# Side-chain edits in a minibinder against the Glcg protein

The target is the Glcg protein, with the sequence: MTDLTLDTARKILDATLAKGVEKKLKPLAVMVLDARGCLKAAAAQDGTSLMRAEVAHGKAYGALALGLGSRALFQRAQEQAYFIDAVNTLAQGRMVPVPGGVLILDGANLLGAVGVSGDTSDNDEICAIAGIEAAGLKANPG

The starting minibinder has the sequence: MSAEERRAAFLRFVRRIPARFDAGTQVVVVLYDRNGKEIGSFTLTVNVDDDDDDDDDRVVVIERS

In silico complex, binder last:
């Protein structure tokens, strides 16, 4: 079993933020969780956006909870809203089913997830994908 | 801001995240300005402190210099 290392999580974190700066996005919060849903790396720009950190966490945690990138959760929420509501209740409200939560894969192995919040959900997703790919890993946004 | 005040601000940030922590592992936390320049970073070691008799599942985050 391959675990997400601290060095890899930091690399993903840094590259995710760098993509947001490159695209001149609004300030971002970034969360990197391992496959067990435990926090490995966290970042925020300017340090003042605590709710964005909570949203970023929920995007990553929700993706891990169902094993689906948060774009797939977003589509599921549009089609089967009470299923997503029920699962989110089981997750104690820790699921944010909109784009920006991206699974981290190494081949067939799920290593964890990245969650991003701060700009549009589409832009948040782009940054997460860029961060994961910069670490030489496969991104699955759903 | 003093080193002690920065450490307190980082700990308050980490404690507000509704996150799970794995005892004996490390977590890195980074703060950036609006231009993407790193303001500060901390590598935290997650520990479970059972010396406190009113918190048997409490996680104590220990900062590393």
């Amino acid at each position: 079993m391959t675990d997400l290392t601290l060095d890899t999580a930091r690399k993903i974190l840094d590259a995710t933020l760098a993509k947001g700066v490159e695209k001149k996005l609004k300030p971002l919060a970034v969360m990197v969780l391992d496959a067990r849903g435990c926090l490995k790396a966290a970042a925020a720009q300017d340090g003042t956006s605590l709710m964005r950190a909570e949203v970023a966490h929920g995007k990553a945690y929700g993706a891990l909870a169902l094993g689906l990138g948060s774009r797939a959760l977003f589509q599921r929420a549009q089609e089967q809203a009470y299923f997503i509501d029920a699962v989110n209740t089981l997750a104690q409200g820790r699921m944010v089913p909109v784009p920006g939560g991206v699974l981290i894969l190494d081949g067939a192995n799920l290593l964890g997830a990245v969650g991003v919040s701060g700009d549009t959900s589409d832009n948040d997703e782009i940054c997460a994908i860029a961060g994961i790919e910069a670490a030489g890993l496969k991104a699955n946004p759903g | 801001m003093s080193a002690e005040e920065r450490r307190a601000a980082f700990l308050r940030f980490v404690r507000r995240i509704p996150a799970r922590f794995d005892a004996g592992t490390q977590v890195v936390v980074v703060l950036y300005d609006r231009n993407g320049k790193e303001i500060g970073s901390f590598t935290l070691t997650v520990n479970v402190d059972d010396d406190d008799d009113d918190d048997d599942d409490r996680v104590v985050v220990i900062e590393r210099s």

All structures and outcomes described here are inferred from computational predictions, and none is measured.

Round 1. The starting design, which is the first reference, receives Val28→Leu and Tyr32→Phe in its first strand and Gly40→Ala in its second. Val28 rests against target Leu6, Arg10 and Ala41, Tyr32 hydrogen-bonds to target Asp14, and Gly40 has no lasting contact. The combination is computed to be neutral and is not kept. Leu28 retains the valine's partners, Ala40 stays unengaged, and Phe32 trades the hydrogen bond for packing against target Leu13, perhaps an even exchange.

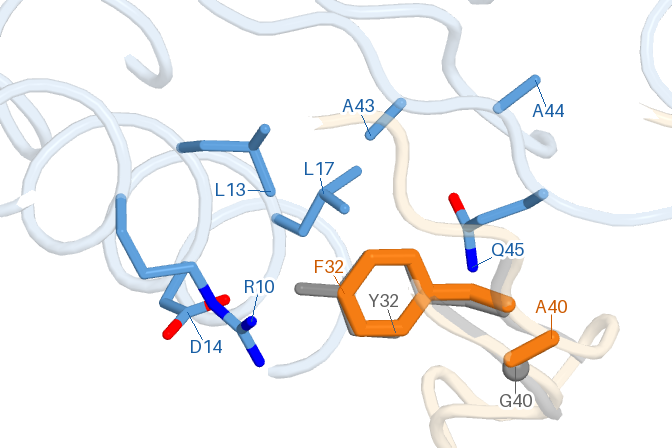
Tyr32→Phe and Gly40→Ala, with old side chains in gray, new ones in orange, and target residues including Leu13, Asp14 and Leu17 in blue. The close-ups each come from a single predicted structure, whose polar contacts are dashed; the text counts only contacts that most of the models share.

Round 2. Arg20→Glu alters the binder's helix, and Asp22→Gly and Arg34→Ala its loops. Arg20 and Asp22 both engage target Arg36 and Cys38, while Arg34 meets target Gln45 and Asp46. The computed effect is negligible. Glu20 takes over the salt bridge to target Arg36 from Asp22, which may compensate for Gly22 making no contact, although it lies near the negative target Asp34. Ala34 preserves both of the arginine's contacts.

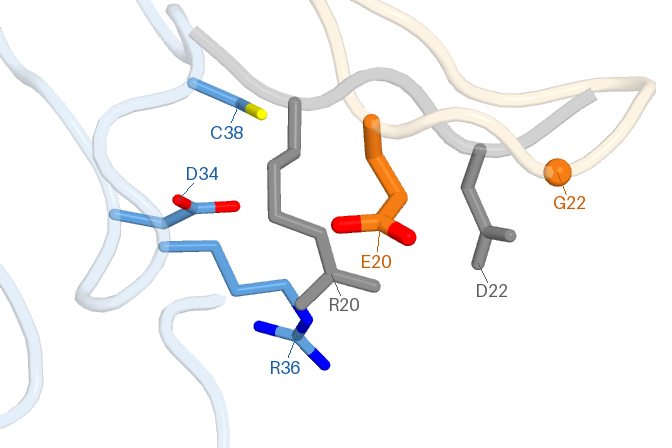
Arg20→Glu and Asp22→Gly with target Asp34, Arg36 and Cys38, the old binder overlaid on the new pose.

Round 3. Leu31→Gln and Ser41→Phe in the strands accompany Glu38→Gln in the loop between them. Leu31 grazes target Ala44, and Ser41 grazes target Arg10, with which Glu38 forms a salt bridge. These edits are computed to leave the design about level with the reference. Gln38 hydrogen-bonds to that arginine and Phe41 lies against it, possibly offsetting the loss of the salt bridge and of backbone bonds to target Ala44.

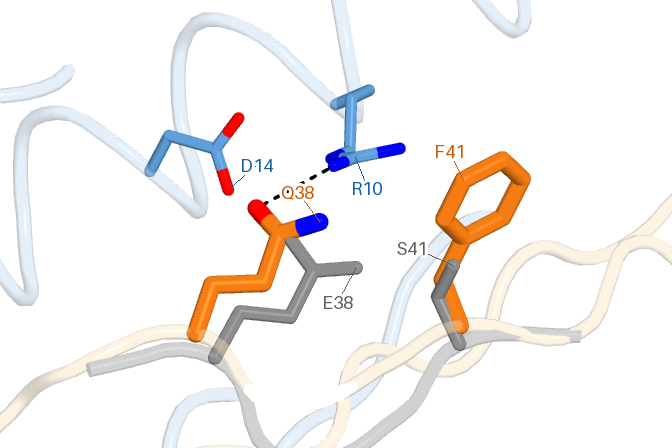
Glu38→Gln and Ser41→Phe with target Arg10 and Asp14.

Round 4. Asp22→Phe and Tyr32→Phe are combined with Val30→Asp in the first strand. Asp22 pairs with target Arg36, Tyr32 bonds to target Asp14, and Val30 sits against target Arg10 and Leu13 while its backbone bonds to target Ala42 and Ala44. The result is computed to be strongly unfavorable, and no reliable binding arrangement emerges. Burying a charge beside the paired strands is a plausible cause, though the lost salt bridge may contribute.

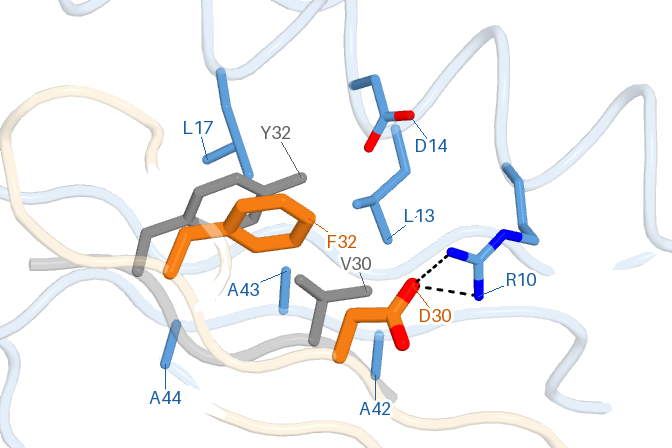
Tyr32→Phe and Val30→Asp with target Arg10, Leu13, Asp14 and Ala42.

Round 5. The edits are Arg16→Tyr, where the helix leans on target Leu50, and Val30→Leu, beside target Arg10 and Leu13. Together they are computed to be very unfavorable, leaving the binder's placement uncertain. Leucine is hydrophobic but longer than valine and less suited to a strand, so shape may matter at binder position 30. The helix edit could also be responsible.

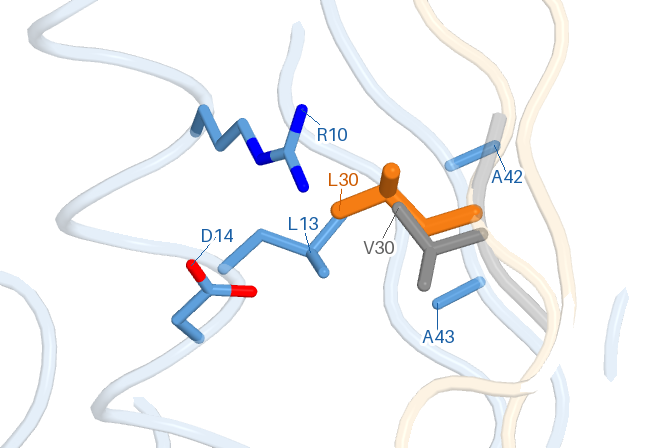
Val30→Leu with target Arg10, Leu13, Asp14 and Ala42.

Round 6. Val30→Trp and Glu38→Phe replace two binder residues that meet target Arg10, one by packing and the other by a salt bridge. This pair is computed to be unfavorable. The complex is too uncertain to assign contacts, but an indole ring may crowd the valine's site, and phenylalanine cannot supply the glutamate's charge.

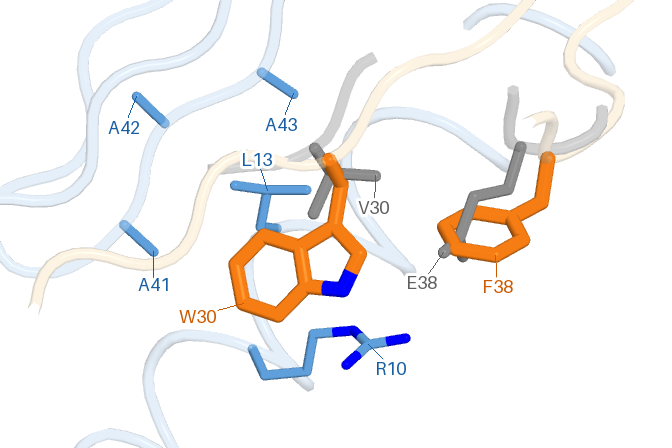
Val30→Trp and Glu38→Phe with target Arg10, Leu13 and Ala41 to Ala43.

Round 7. Tyr32→Phe is made alone, removing the hydroxyl that bonds to target Asp14 from a ring lying against target Leu17, Ala43 and Gln45. It is computed to be neutral, and the reference stands. Phe32 keeps that packing and adds target Leu13, so the hydroxyl appears dispensable. This points to the other edits as the likelier causes in round 4.

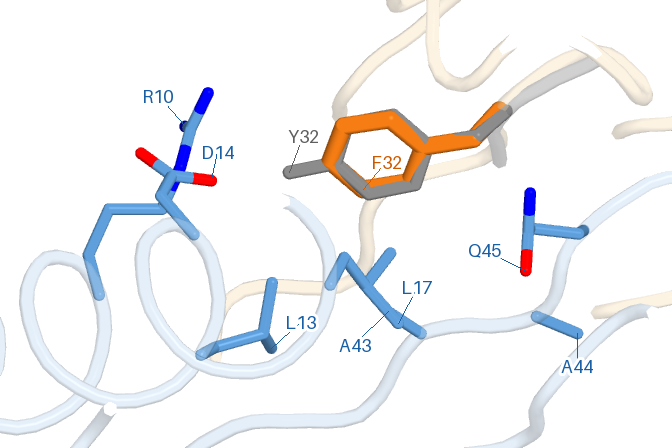
Tyr32→Phe with target Leu13, Asp14, Leu17, Ala43 and Gln45.

Round 8. Val30→Tyr, next to target Arg10 and Leu13, is paired with Gly36→Phe, at a loop position that skims target Val21 and Gln45. The computed outcome is unfavorable, with no dependable placement of the binder. Every design replacing Val30 has lost ground, which suggests a need for a small, β-branched hydrophobic residue, although each carries other edits too.

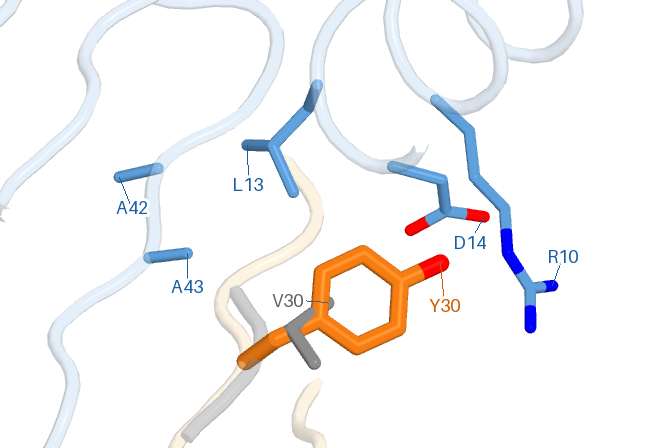
Val30→Tyr with target Arg10, Leu13, Asp14 and Ala42.

Round 9. Phe13→Tyr and Ile17→Leu change the helix, where Phe13 contacts target Ala44, Leu50 and Ala53, and Ile17 contacts target Met31 and His57. The pair is computed to be favorable, and this design becomes the reference. Tyr13 now lies against target Met31, Ala53 and Glu54, and Leu17 against target Leu39 and His57. Binder Arg7 gains a salt bridge to target Asp46, and binder Phe10 reaches target Ala53. The helix seems to settle into a better fit, for which neither edit alone can be credited.

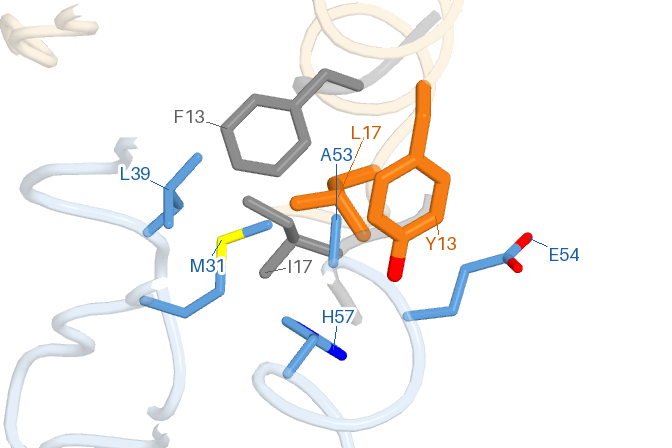
Phe13→Tyr and Ile17→Leu with target Met31, Leu39, Ala53, Glu54 and His57, the old binder overlaid on the new pose.

Round 10. Tyr32→Phe is applied to the new reference, whose tyrosine still bonds to target Asp14. Here the edit is computed to be favorable and is carried forward. Phe32 again adds target Leu13, and binder Asp33 gains a backbone hydrogen bond to target Gln45. A nonpolar ring plausibly suits this leucine-lined patch, but its contacts match those in round 7 and do not explain the different outcome, which apparently depends on the altered helix.

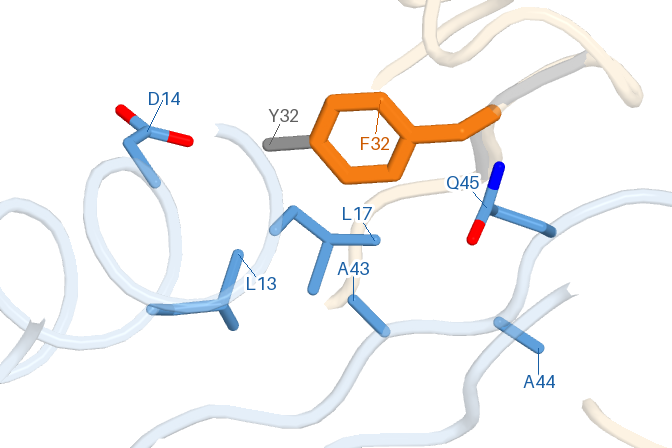
Tyr32→Phe with target Leu13, Asp14, Leu17 and Ala43 to Gln45.

Round 11. The loop edits Phe21→Asn and Arg34→Ala replace a ring now resting on target Cys38 and an arginine whose backbone bonds to target Gln45. Their computed effect is favorable, and both enter the reference. Asn21 has no persistent partner, Ala34 keeps the backbone bond and packs against target Asp46, and binder Val14 meets target Ala42. Smaller loop residues may let the binder seat more easily, though the two contributions cannot be separated.

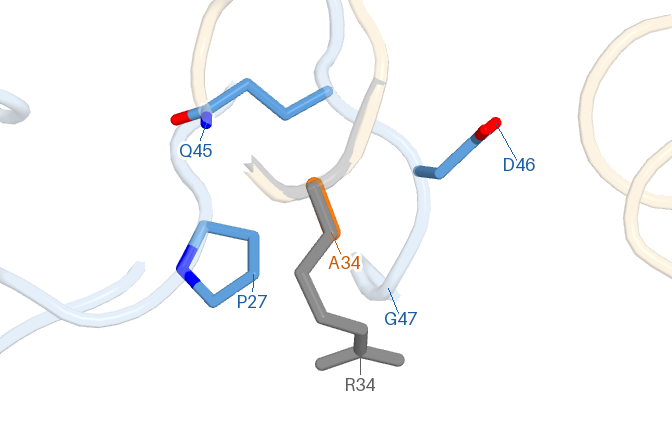
Arg34→Ala with target Pro27, Gln45, Asp46 and Gly47.

Round 12. Arg6→Gln shortens a side chain early in the helix that hydrogen-bonds to the backbone of target Thr48. No appreciable change is computed, and arginine stays. Gln6 bonds to the backbone of target Gly47 instead, suggesting that this target loop accepts a neutral hydrogen-bonding partner as readily as a charged one.

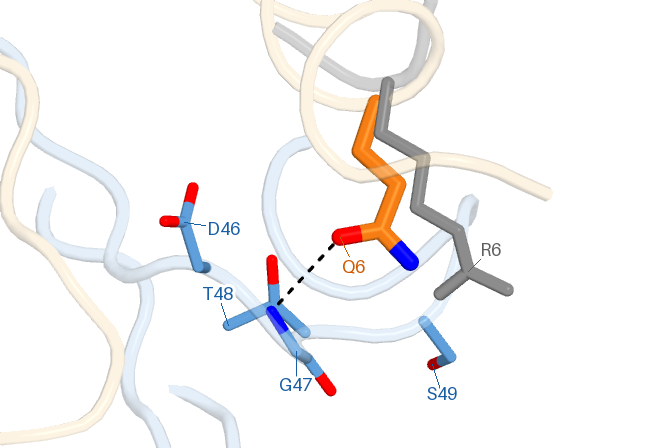
Arg6→Gln with target Asp46, Gly47, Thr48 and Ser49.

Round 13. Tyr13→His alters the helix at target Met31, Ala53 and Glu54, and Val28→Trp alters the strand at target Leu6, Arg10 and Ala41. The design is computed to be markedly unfavorable. His13 loses target Met31, Trp28 loses target Leu6 despite keeping its backbone bonds, and binder Val30 parts from target Arg10 and Leu13. The bulky indole may pry the neighboring packing apart, while the smaller histidine may underfill its site.

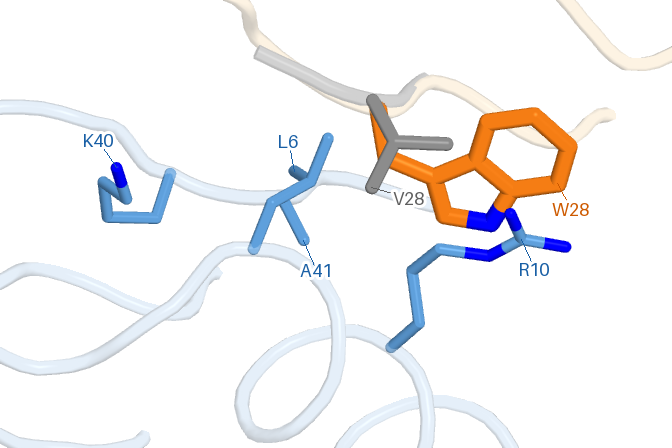
Val28→Trp with target Leu6, Arg10, Lys40 and Ala41.

Round 14. Ala3→Val changes the start of the helix, which brushes target Asp46, and Glu38→Asp shortens the loop residue paired with target Arg10. The pair is computed to be neutral and is set aside. Val3 remains peripheral and Asp38 preserves the salt bridge, although binder Ser41 loses a hydrogen bond to the same arginine. The exact reach of the acid seems unimportant.

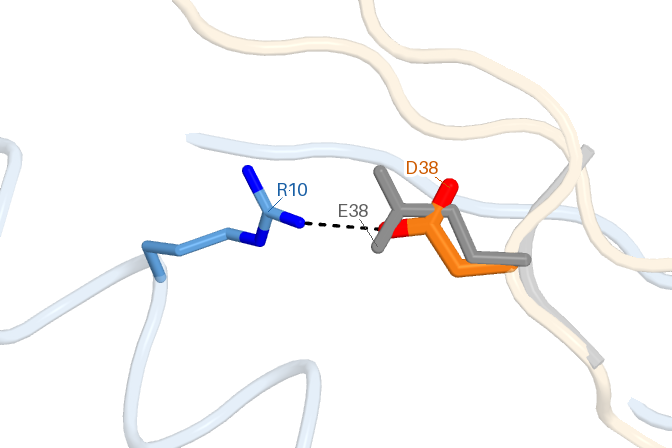
Glu38→Asp with target Arg10.

Round 15. Ala9→Glu in the helix joins Val28→Leu and Phe42→Tyr in the strands. Ala9 grazes target Leu50, Val28 contacts target Leu6, Arg10 and Ala41, and Phe42 has no stable partner. Computed to be favorable, the set passes into the reference. Leu28 keeps target Leu6 and Arg10 but not Ala41, Glu9 and Tyr42 make no lasting contact, and binder Arg6 gains a bond to the backbone of target Ser49. These contacts do not clearly explain the gain.

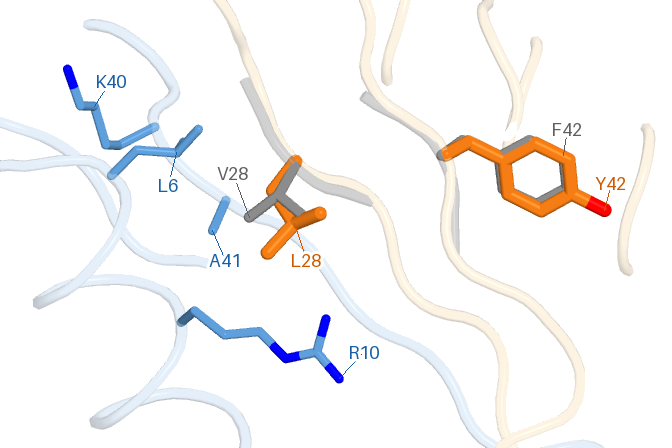
Val28→Leu and Phe42→Tyr with target Leu6, Arg10, Lys40 and Ala41.

Round 16. Arg20→Glu, Asp22→Glu and Asn35→Glu place glutamates at the helix end and in the loops. Arg20 now forms a salt bridge with target Asp34 while lying against target Arg36 and Cys38; Asp22 is unengaged, and Asn35 skims target Val21 and Gln45. The computed result is essentially unchanged, so the reference remains. Glu20 pairs with target Arg94, and the other glutamates add no contacts. This patch of mixed charge appears to accommodate either sign.

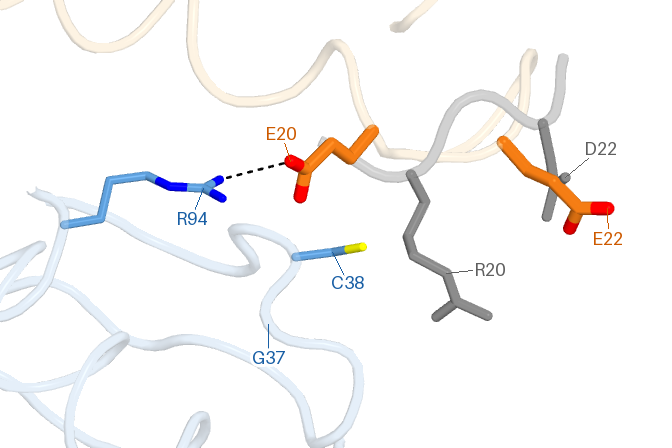
Arg20→Glu and Asp22→Glu with target Gly37, Cys38 and Arg94, the old binder overlaid on the new pose.

Round 17. The helix receives Ala3→Pro, Val14→Ala and Pro18→Ala. Ala3 lightly touches target Asp46, Val14 grazes target Met31, Leu39 and Ala42, and Pro18 shares a backbone bond with target Leu39. The edits are computed to be favorable and are retained. All three new residues make only glancing contact, but binder Asn21 now bonds to the backbone of target Leu39, and binder Asp22 pairs with target Arg36 as binder Arg20 leaves target Asp34 and Arg36. Proline generally suits a helix's start better than its later turns, so the edits may relax the helix and reposition the following loop.

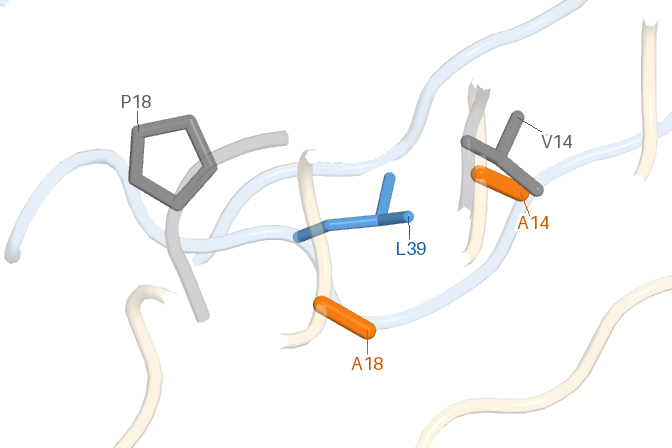
Pro18→Ala and Val14→Ala with target Leu39, the old binder overlaid on the new pose.

The best design carries the edits of rounds 9, 10, 11, 15 and 17 and is computed to be far more favorable than the start, with a confidently predicted interface. Its sequence is: MSPEERRAEFLRYARRLAARNDAGTQVLVVLFDANGKEIGSYTLTVNVDDDDDDDDDRVVVIERS

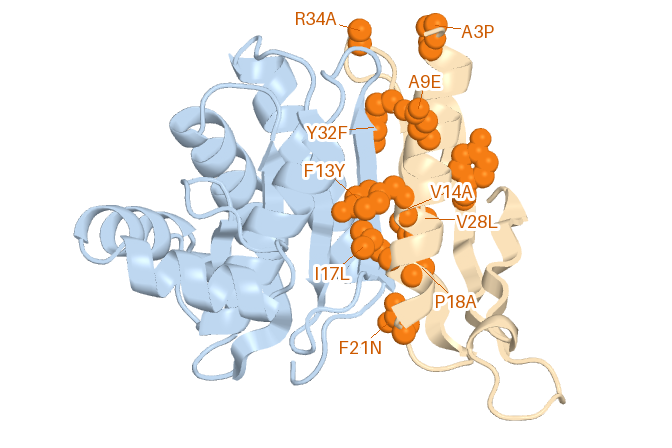
The final complex, with the target in pale blue, the binder in pale orange, and side chains that differ from the start as orange spheres.

The predictions favor a binder whose first strand pairs, backbone to backbone, with target Lys40, Ala42, Ala44 and Asp46. Binder positions 28, 30 and 32 make these bonds and present hydrophobic side chains to target Leu6, Arg10, Leu13 and Leu17. The preferred residues are leucine or valine at 28, valine at 30 and, given the edited helix, phenylalanine at 32.

On the binder's helix, the predictions favor aromatic Phe10 and Tyr13 with aliphatic Leu17, together covering target Met31, Leu39, Ala53 and His57. Polar residues line the rim: binder Arg6 bonds to target Thr48 and Ser49, and binder Arg7, Asp22 and Glu38 pair with target Asp46, Arg36 and Arg10, respectively. The rim tolerates several substitutions, and a small alanine suffices at binder position 34. The changes to avoid, each seen only alongside other edits, are a charged or larger residue at position 30 and the combination of tryptophan at 28 with histidine at 13.